Researcher: The target is a PaaI family thioesterase: MSLLSKDAQIFLATGFKSAPVAKTMGLILTYDDEGNAQIAWKREPGYDHGMGDTHGGIFCTMLDSAGWFTVAAQCKKMVVTSDLHVRMLQPAKQQDLVATARMVRSGGKLAVASMELHSADGQLVATGTASFAILGDLPI

The starting design is a nanobody: QLQLVESGGGLVQAGGSMRLSCAASGSADLPWAGWHRQAPGKQRELVAAIWDDDTSYDDSVKGRFTISRDNTKNTVYLQMNSLKVEDTAVYYCARLRGMFSPEVYWGQGTQVTVSS

The predicted pose of the binder on its target:
Amino acid sequence: MSLLSKDAQIFLATGFKSAPVAKTMGLILTYDDEGNAQIAWKREPGYDHGMGDTHGGIFCTMLDSAGWFTVAAQCKKMVVTSDLHVRMLQPAKQQDLVATARMVRSGGKLAVASMELHSADGQLVATGTASFAILGDLPI
Amino acid sequence: QLQLVESGGGLVQAGGSMRLSCAASGSADLPWAGWHRQAPGKQRELVAAIWDDDTSYDDSVKGRFTISRDNTKNTVYLQMNSLKVEDTAVYYCARLRGMFSPEVYWGQGTQVTVSS
């Protein structure tokens, strides 16, 4: 059992399964033992930009999802992303990707997470930070 | 004001089946529902959840319990099969209303007692 509560995992897994963007892209949510979200993605060429590699918008989507699900799980709150800052460090090189996140700060109205995106060969492809407005309690 | 009315609980022998219902009175878009349970001396735990048509279950009930919904009746069900004595608990349904000002609504609880 991870340090993350079973109730939070059940609620958030159900929500992620229902998310249209997760279904469309084929995103897979898991949690590490510390309750940080991991978002995995199998490369699909249909998400390439015109130069034949994965579009930077995919990086942003994955980093936002990793941050969001980490904050929601650890705070047990419904949240919404208020800002997302991404640094794109190198191309994906047509590889599968994994985004991870860690909580930076959790307050009464605002939480902050940091995120990393790695390619299958272990290279750091992007980093991000995001702020999340805390909206209310979850049924957990 | 939204109210949840639970029904279907009672006494059942181990190995038996039971179906719980949770009807929401009032008009609202309630995409998420969950069934929680609380055994004597234990913390309440979420055992089954549904969001639209997607479901998730706690490992202790997977394969035995099924959550479902009927949107025409604004009702959520928990079908419990192969019941065990450890399933004995007060069962609560919960519904989530709103995303940007989330409100959680709880049913009154219904006792399920599984005898050996």

How does it sit?

Modeller: Mostly against a helical stretch of the target. Numbering sequentially along each chain, not by an antibody scheme, binder Trp32, Leu46 and Leu96 gather around target Phe11. CDR2 lies along target Thr14 to Ser18, with binder Asp54 and Asp58 forming salt bridges to target Lys23 and Lys6, respectively. CDR3 reaches target Met78 and Pro139. Every structure and outcome here is computed, not measured.

Researcher: Would swapping binder tryptophan 51 to leucine make a stronger or weaker candidate?

Modeller: Stronger, the predictions suggest, so it becomes the baseline. In CDR2, tryptophan covers target Phe11, Thr14, Gly15 and Ser18, while leucine touches only Ser18. Binder Phe100 gains target Trp68 and binder Asp54 settles against Ser18, though binder Met99 leaves target Met78. Less bulk may let the loops seat differently.

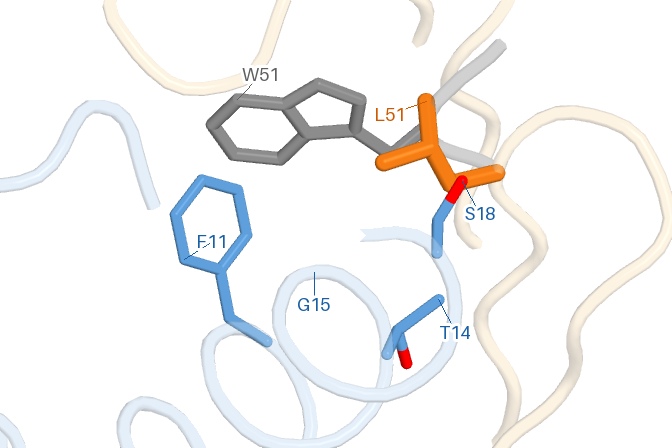
Tryptophan 51 to leucine, with the old side chain gray, the new one orange, and target Phe11, Thr14, Gly15 and Ser18 blue. Each close-up shows one of several predicted models, with close polar atoms joined by dashes; the text follows the consensus of the predictions, so the two can differ.

Researcher: Is binding better after aspartate 54 to arginine, or not?

Modeller: No, it's predicted to be far worse. Aspartate rests against target Lys17 and Ser18 and pairs with Lys23. With arginine no reliable pose emerges, plausibly because a positive charge now faces those lysines.

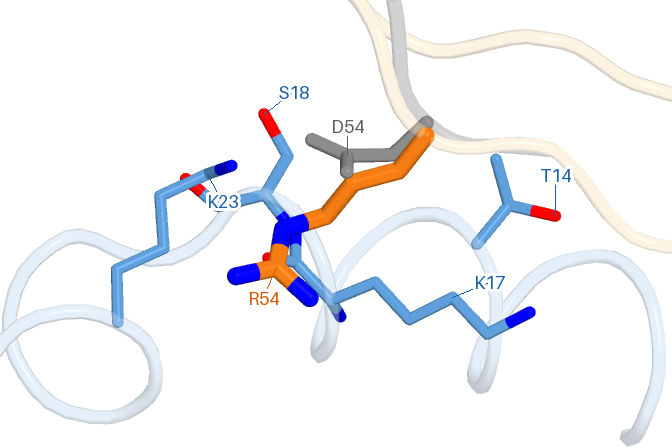
Aspartate 54 to arginine, overlaid on the baseline pose near target Lys17 and Lys23.

Researcher: Does tyrosine 57 to glutamate, with phenylalanine 100 to glycine, outperform the baseline?

Modeller: It's predicted to underperform badly. Binder Tyr57 only grazes target Ile10, whereas Phe100 in CDR3 lies against target Trp68 and Met78. The design has no dependable placement. Losing that ring is a plausible cause, but the swaps aren't separated.

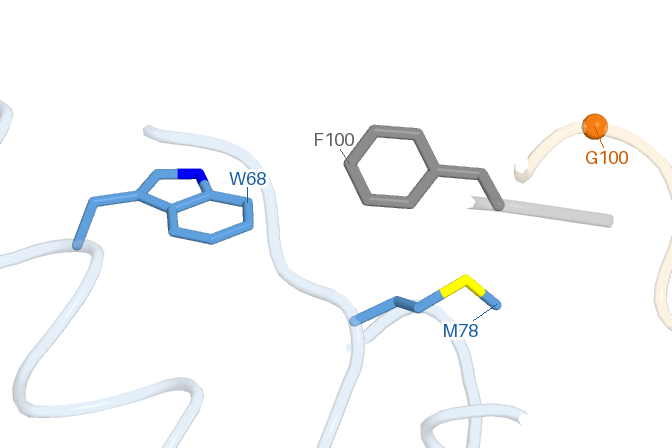
Phenylalanine 100 to glycine, overlaid on the baseline pose beside target Trp68 and Met78.

Researcher: Should I worry about aspartate 54 to glycine, or not?

Modeller: Yes, binding is predicted to worsen sharply, and the pose becomes uncertain. Glycine adds no positive charge, so simply losing the side chain that pairs with target Lys23 may be enough, though a looser loop could contribute.

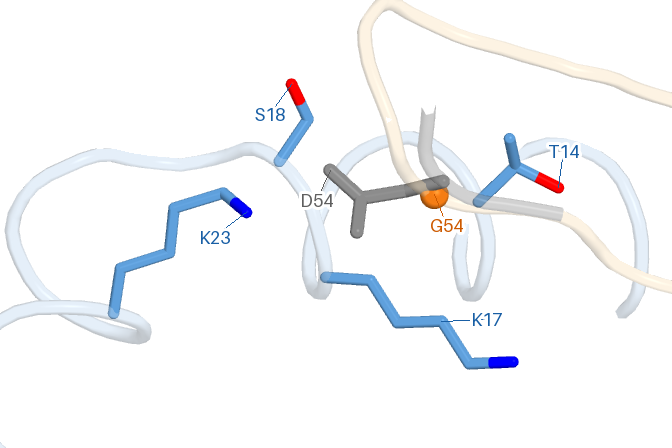
Aspartate 54 to glycine, overlaid on the baseline pose near target Lys17, Ser18 and Lys23.

Researcher: Quick check on aspartate 54 to asparagine: gain, loss or wash?

Modeller: A large predicted loss, with no trustworthy pose. Asparagine has nearly aspartate's shape but cannot form a salt bridge to target Lys23, which suggests the charge itself matters.

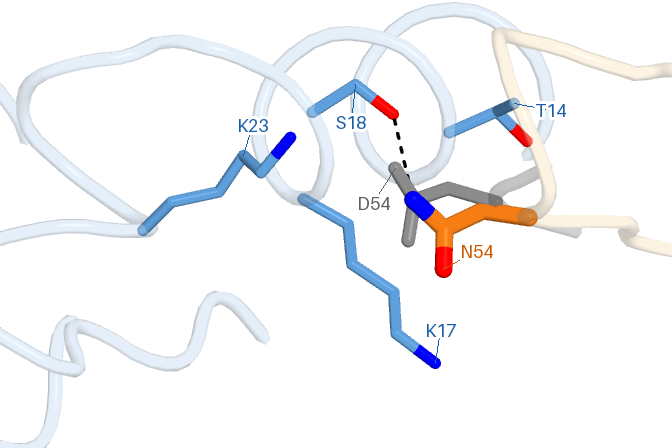
Aspartate 54 to asparagine, with target Lys17, Ser18 and Lys23.

Researcher: Stronger or weaker with phenylalanine 100 to tyrosine and serine 101 to tyrosine?

Modeller: Much weaker, as modelled. In the baseline, binder Phe100 meets target Trp68 and Met78, and binder Ser101 brushes target Pro139. This design can't be placed reliably. Either the added hydroxyl or the extra ring might crowd CDR3.

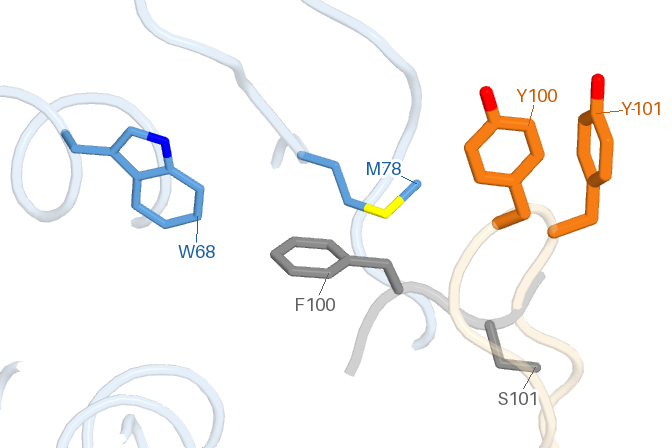
Phenylalanine 100 and serine 101 to tyrosines, overlaid on the baseline pose by target Trp68 and Met78.

Researcher: Is binding better after tryptophan 32 to leucine plus leucine 51 to isoleucine?

Modeller: No, it's computed to be far worse. Beforehand, Trp32 in CDR1 touches target Phe11 and binder Leu51 touches target Ser18; afterwards, no convincing pose appears. One swap removes an aromatic surface and the other moves a branch nearer the backbone. Either could be responsible.

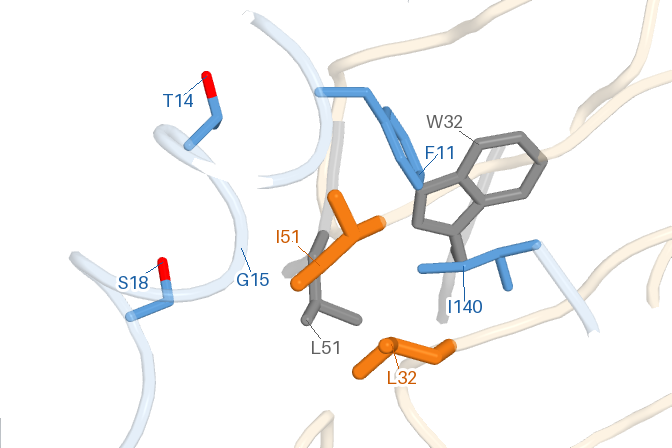
Tryptophan 32 to leucine and leucine 51 to isoleucine, with target Phe11, Thr14 and Ser18.

Researcher: Is it fair to say tryptophan 32 to phenylalanine, with valine 104 to isoleucine, beats the baseline?

Modeller: No, it's predicted to fall far short. The original residues contact target Phe11 and Pro139, respectively, and the new design has no settled pose. Both swaps are conservative, and the contacts don't explain the drop.

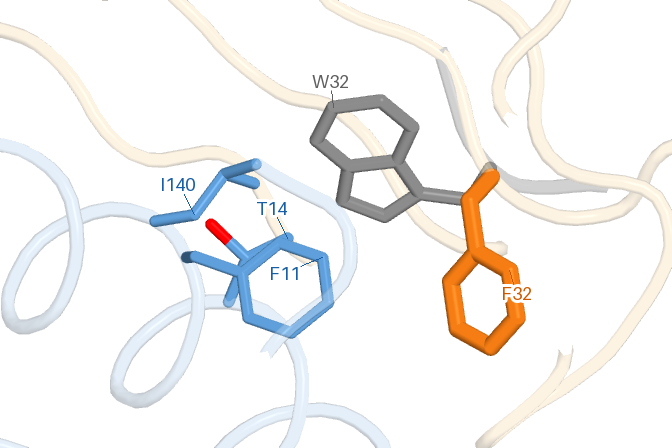
Tryptophan 32 to phenylalanine, overlaid on the baseline pose near target Phe11, Thr14 and Ile140.

Researcher: Is serine 56 to aspartate any cause for concern?

Modeller: No, predicted binding is about the same, and the baseline stays. This CDR2 serine hydrogen-bonds to target Thr14, including its backbone. Aspartate only skims target Ile10, Ala13, Thr14 and Lys17, so those bonds appear dispensable.

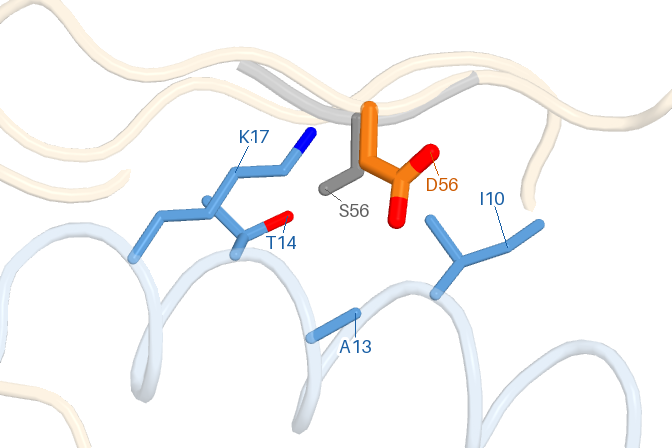
Serine 56 to aspartate, with target Ile10, Ala13, Thr14 and Lys17.

Researcher: Leucine 96 to lysine with valine 104 to isoleucine: gain, loss or wash?

Modeller: A predicted gain, and both CDR3 swaps carry forward. Leucine touches target Phe11 and Pro139; lysine keeps Phe11 and hydrogen-bonds to Pro139's backbone. Its hydrocarbon stem and amine tip suit that double role. Binder position 104 meanwhile shifts from target Pro139 to Ile140. This comparison can't divide the credit.

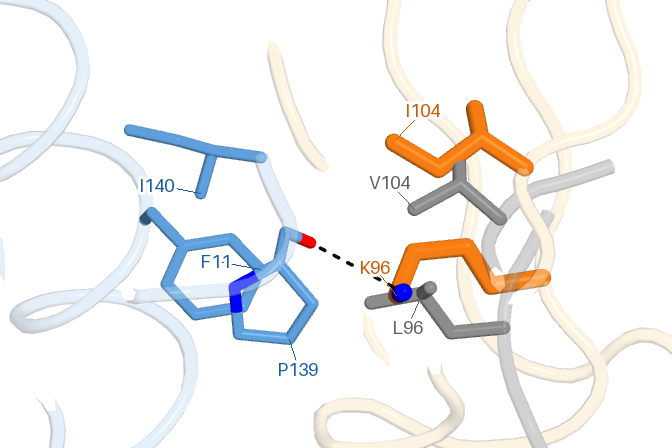
Leucine 96 to lysine and valine 104 to isoleucine, with target Phe11, Pro139 and Ile140.

Researcher: On this baseline, is tryptophan 32 to phenylalanine stronger or weaker?

Modeller: Stronger, by prediction, and it's kept. Either ring sits against target Phe11, so the contacts don't show why. This design differs from the earlier poor one carrying binder Phe32 and Ile104 only by Lys96, so that pair apparently depends on the lysine.

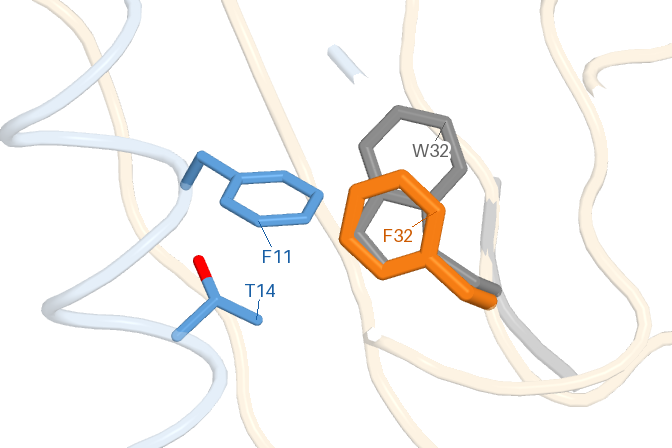
Tryptophan 32 to phenylalanine, beside target Phe11 and Thr14.

Researcher: Is binding better after aspartate 52 to asparagine and threonine 55 to serine?

Modeller: Better in the predictions, yes, and both join the baseline. Binder Asp52 has no steady contact, while asparagine just reaches target Ser18. Position 55 keeps its backbone hydrogen bond to target Lys17. These small CDR2 differences don't clearly explain the gain.

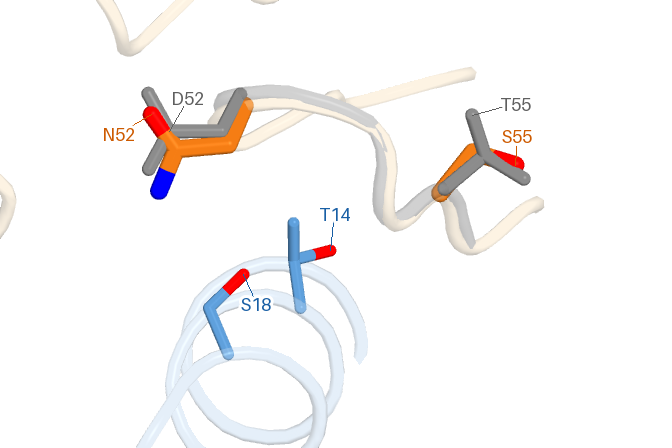
Aspartate 52 to asparagine and threonine 55 to serine, with target Thr14 and Ser18.

Researcher: Does serine 56 to histidine, with methionine 99 to leucine, outperform that baseline?

Modeller: No, it's predicted to underperform. Histidine trades serine's hydrogen bonds with target Thr14 for one with Lys17, and leans on target Ile10, Ala13 and Thr14. In CDR3, leucine keeps methionine's contacts with target Phe11 and Gly15. Touching more residues needn't mean a better fit.

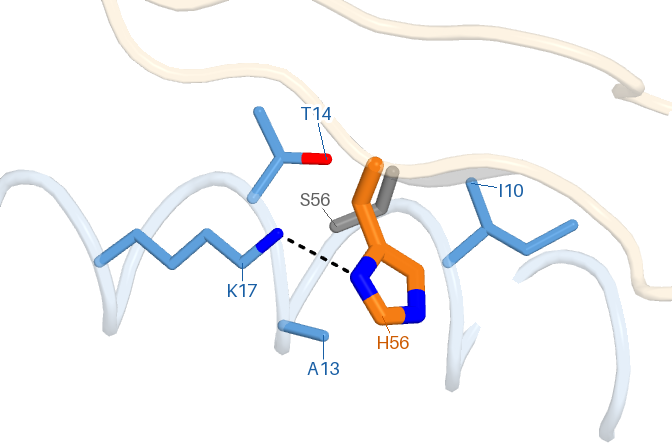
Serine 56 to histidine, with target Ile10, Ala13, Thr14 and Lys17.

Researcher: Need I worry about serine 56 to isoleucine?

Modeller: No, it seems to leave predicted binding alone, so serine stays. Nonpolar contact with target Ile10, Ala13, Thr14 and Lys17 replaces serine's hydrogen bonds. Target Ser18 gains a hydrogen bond with binder Asn52 and loses a backbone one with binder Leu51. The exchanges may cancel.

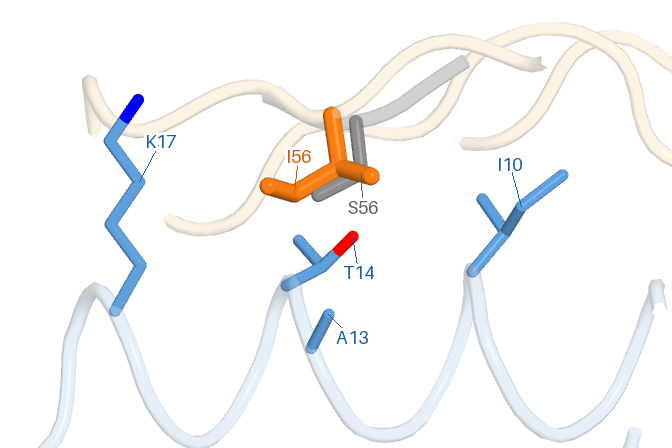
Serine 56 to isoleucine, with target Ile10, Ala13, Thr14 and Lys17.

Researcher: Gain, loss or wash for methionine 99 to lysine?

Modeller: A large computed loss. Lysine still touches target Phe11 and Gly15 and adds a hydrogen bond to Gly15's backbone. However, binder Lys96 loses Phe11 and binder Phe100 loses target Trp68. A charge here may unsettle CDR3's hydrophobic packing.

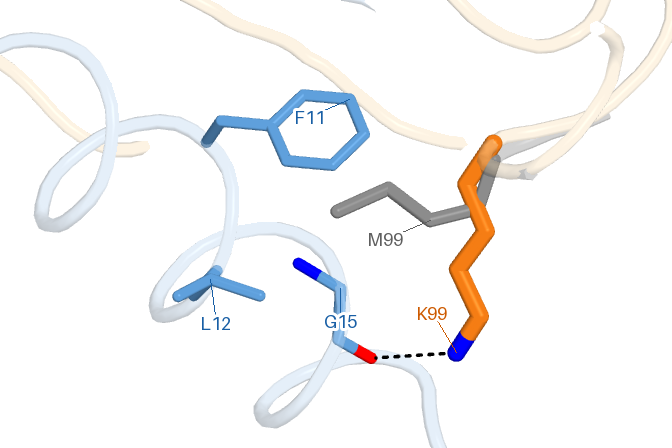
Methionine 99 to lysine, with target Phe11, Leu12 and Gly15.

Researcher: Would methionine 99 to leucine alone be stronger or weaker?

Modeller: Neither; it's modelled as equivalent, and methionine stays. Both nonpolar side chains cover target Phe11 and Gly15. That points to binder His56 as the likely liability in the earlier pair.

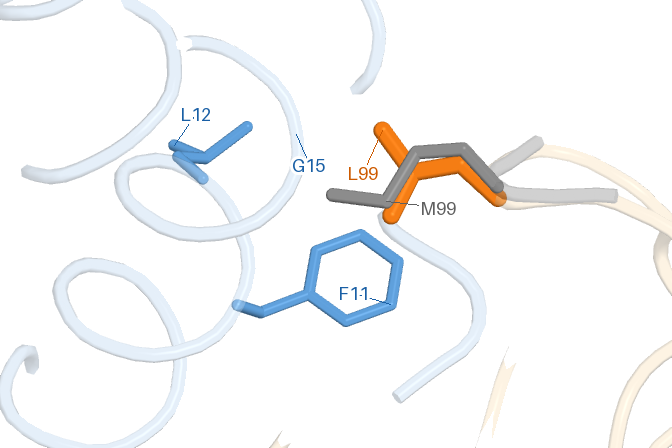
Methionine 99 to leucine, with target Phe11, Leu12 and Gly15.

Researcher: Is binding better after leucine 51 to phenylalanine?

Modeller: No, it's predicted to be about unchanged, so leucine remains. Both touch target Ser18. Binder Ser56 and Met99 pick up target Ile10 and Thr14, respectively, but hydrogen bonds to Ser18 disappear, as do contacts from binder Lys96 to target Phe11 and binder Phe100 to target Trp68. It looks like an even trade.

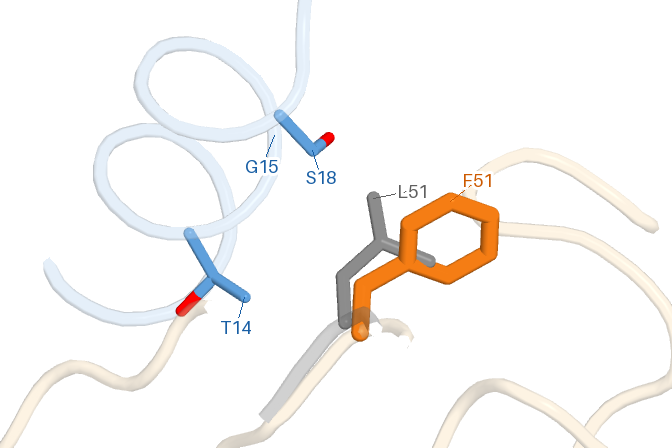
Leucine 51 to phenylalanine, with target Thr14, Gly15 and Ser18.

Researcher: Would you say aspartate 54 to serine, with serine 55 to glycine, outperforms the baseline?

Modeller: No, it's expected to bind worse. Binder Ser54 still touches target Lys17 but gives up target Ser18 and the Lys23 salt bridge. Binder Gly55 keeps the backbone bond to Lys17, while binder Ile104 loses target Pro139. The missing charge fits the other results at 54, though glycine may contribute.

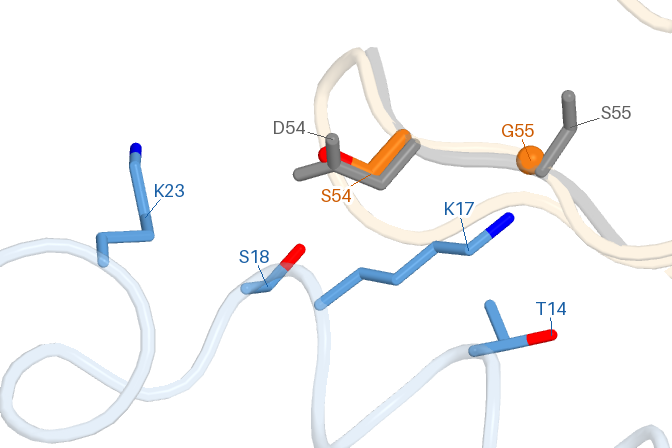
Aspartate 54 to serine and serine 55 to glycine, with target Lys17, Ser18 and Lys23.

Researcher: Which design comes out best overall?

Modeller: The one carrying Phe32, Leu51, Asn52, Ser55, Lys96 and Ile104. It's predicted to bind far better than the start, with a confidently modelled interface.

Its sequence is: QLQLVESGGGLVQAGGSMRLSCAASGSADLPFAGWHRQAPGKQRELVAAILNDDSSYDDSVKGRFTISRDNTKNTVYLQMNSLKVEDTAVYYCARKRGMFSPEIYWGQGTQVTVSS

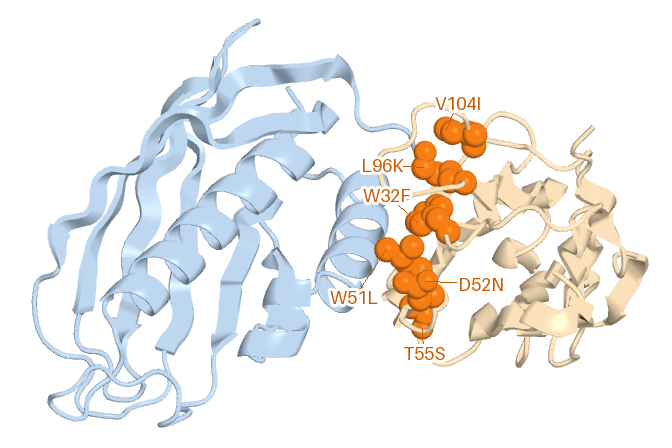
The final complex, with the target pale blue, the binder pale orange and the side chains that differ from the start as orange spheres.

Researcher: So what does this target want from a binder?

Modeller: The predictions favor nonpolar packing around target Phe11, from binder Phe32, Leu46, the stem of Lys96, and methionine or leucine at 99. They favor binder Phe100 against target Trp68 and Met78, and binder Lys96 together with Ile104 at target Pro139 and Ile140.

In CDR2, the clearest preference is aspartate at 54, facing target Lys23. Leucine or phenylalanine suits 51, Asn52 and Ser55 are favored as a pair, and 56 accepts serine, aspartate or isoleucine. Binder Glu45 and Asp58 pair with target Lys6, though no swap tests them.

The predictions argue against removing the negative charge at 54, putting lysine at 99 and, probably, histidine at 56. Replacing Phe100 looks risky, although it only changes alongside other swaps. Context also matters: Phe32 with Ile104 is favored when 96 is lysine and strongly disfavored when it is leucine.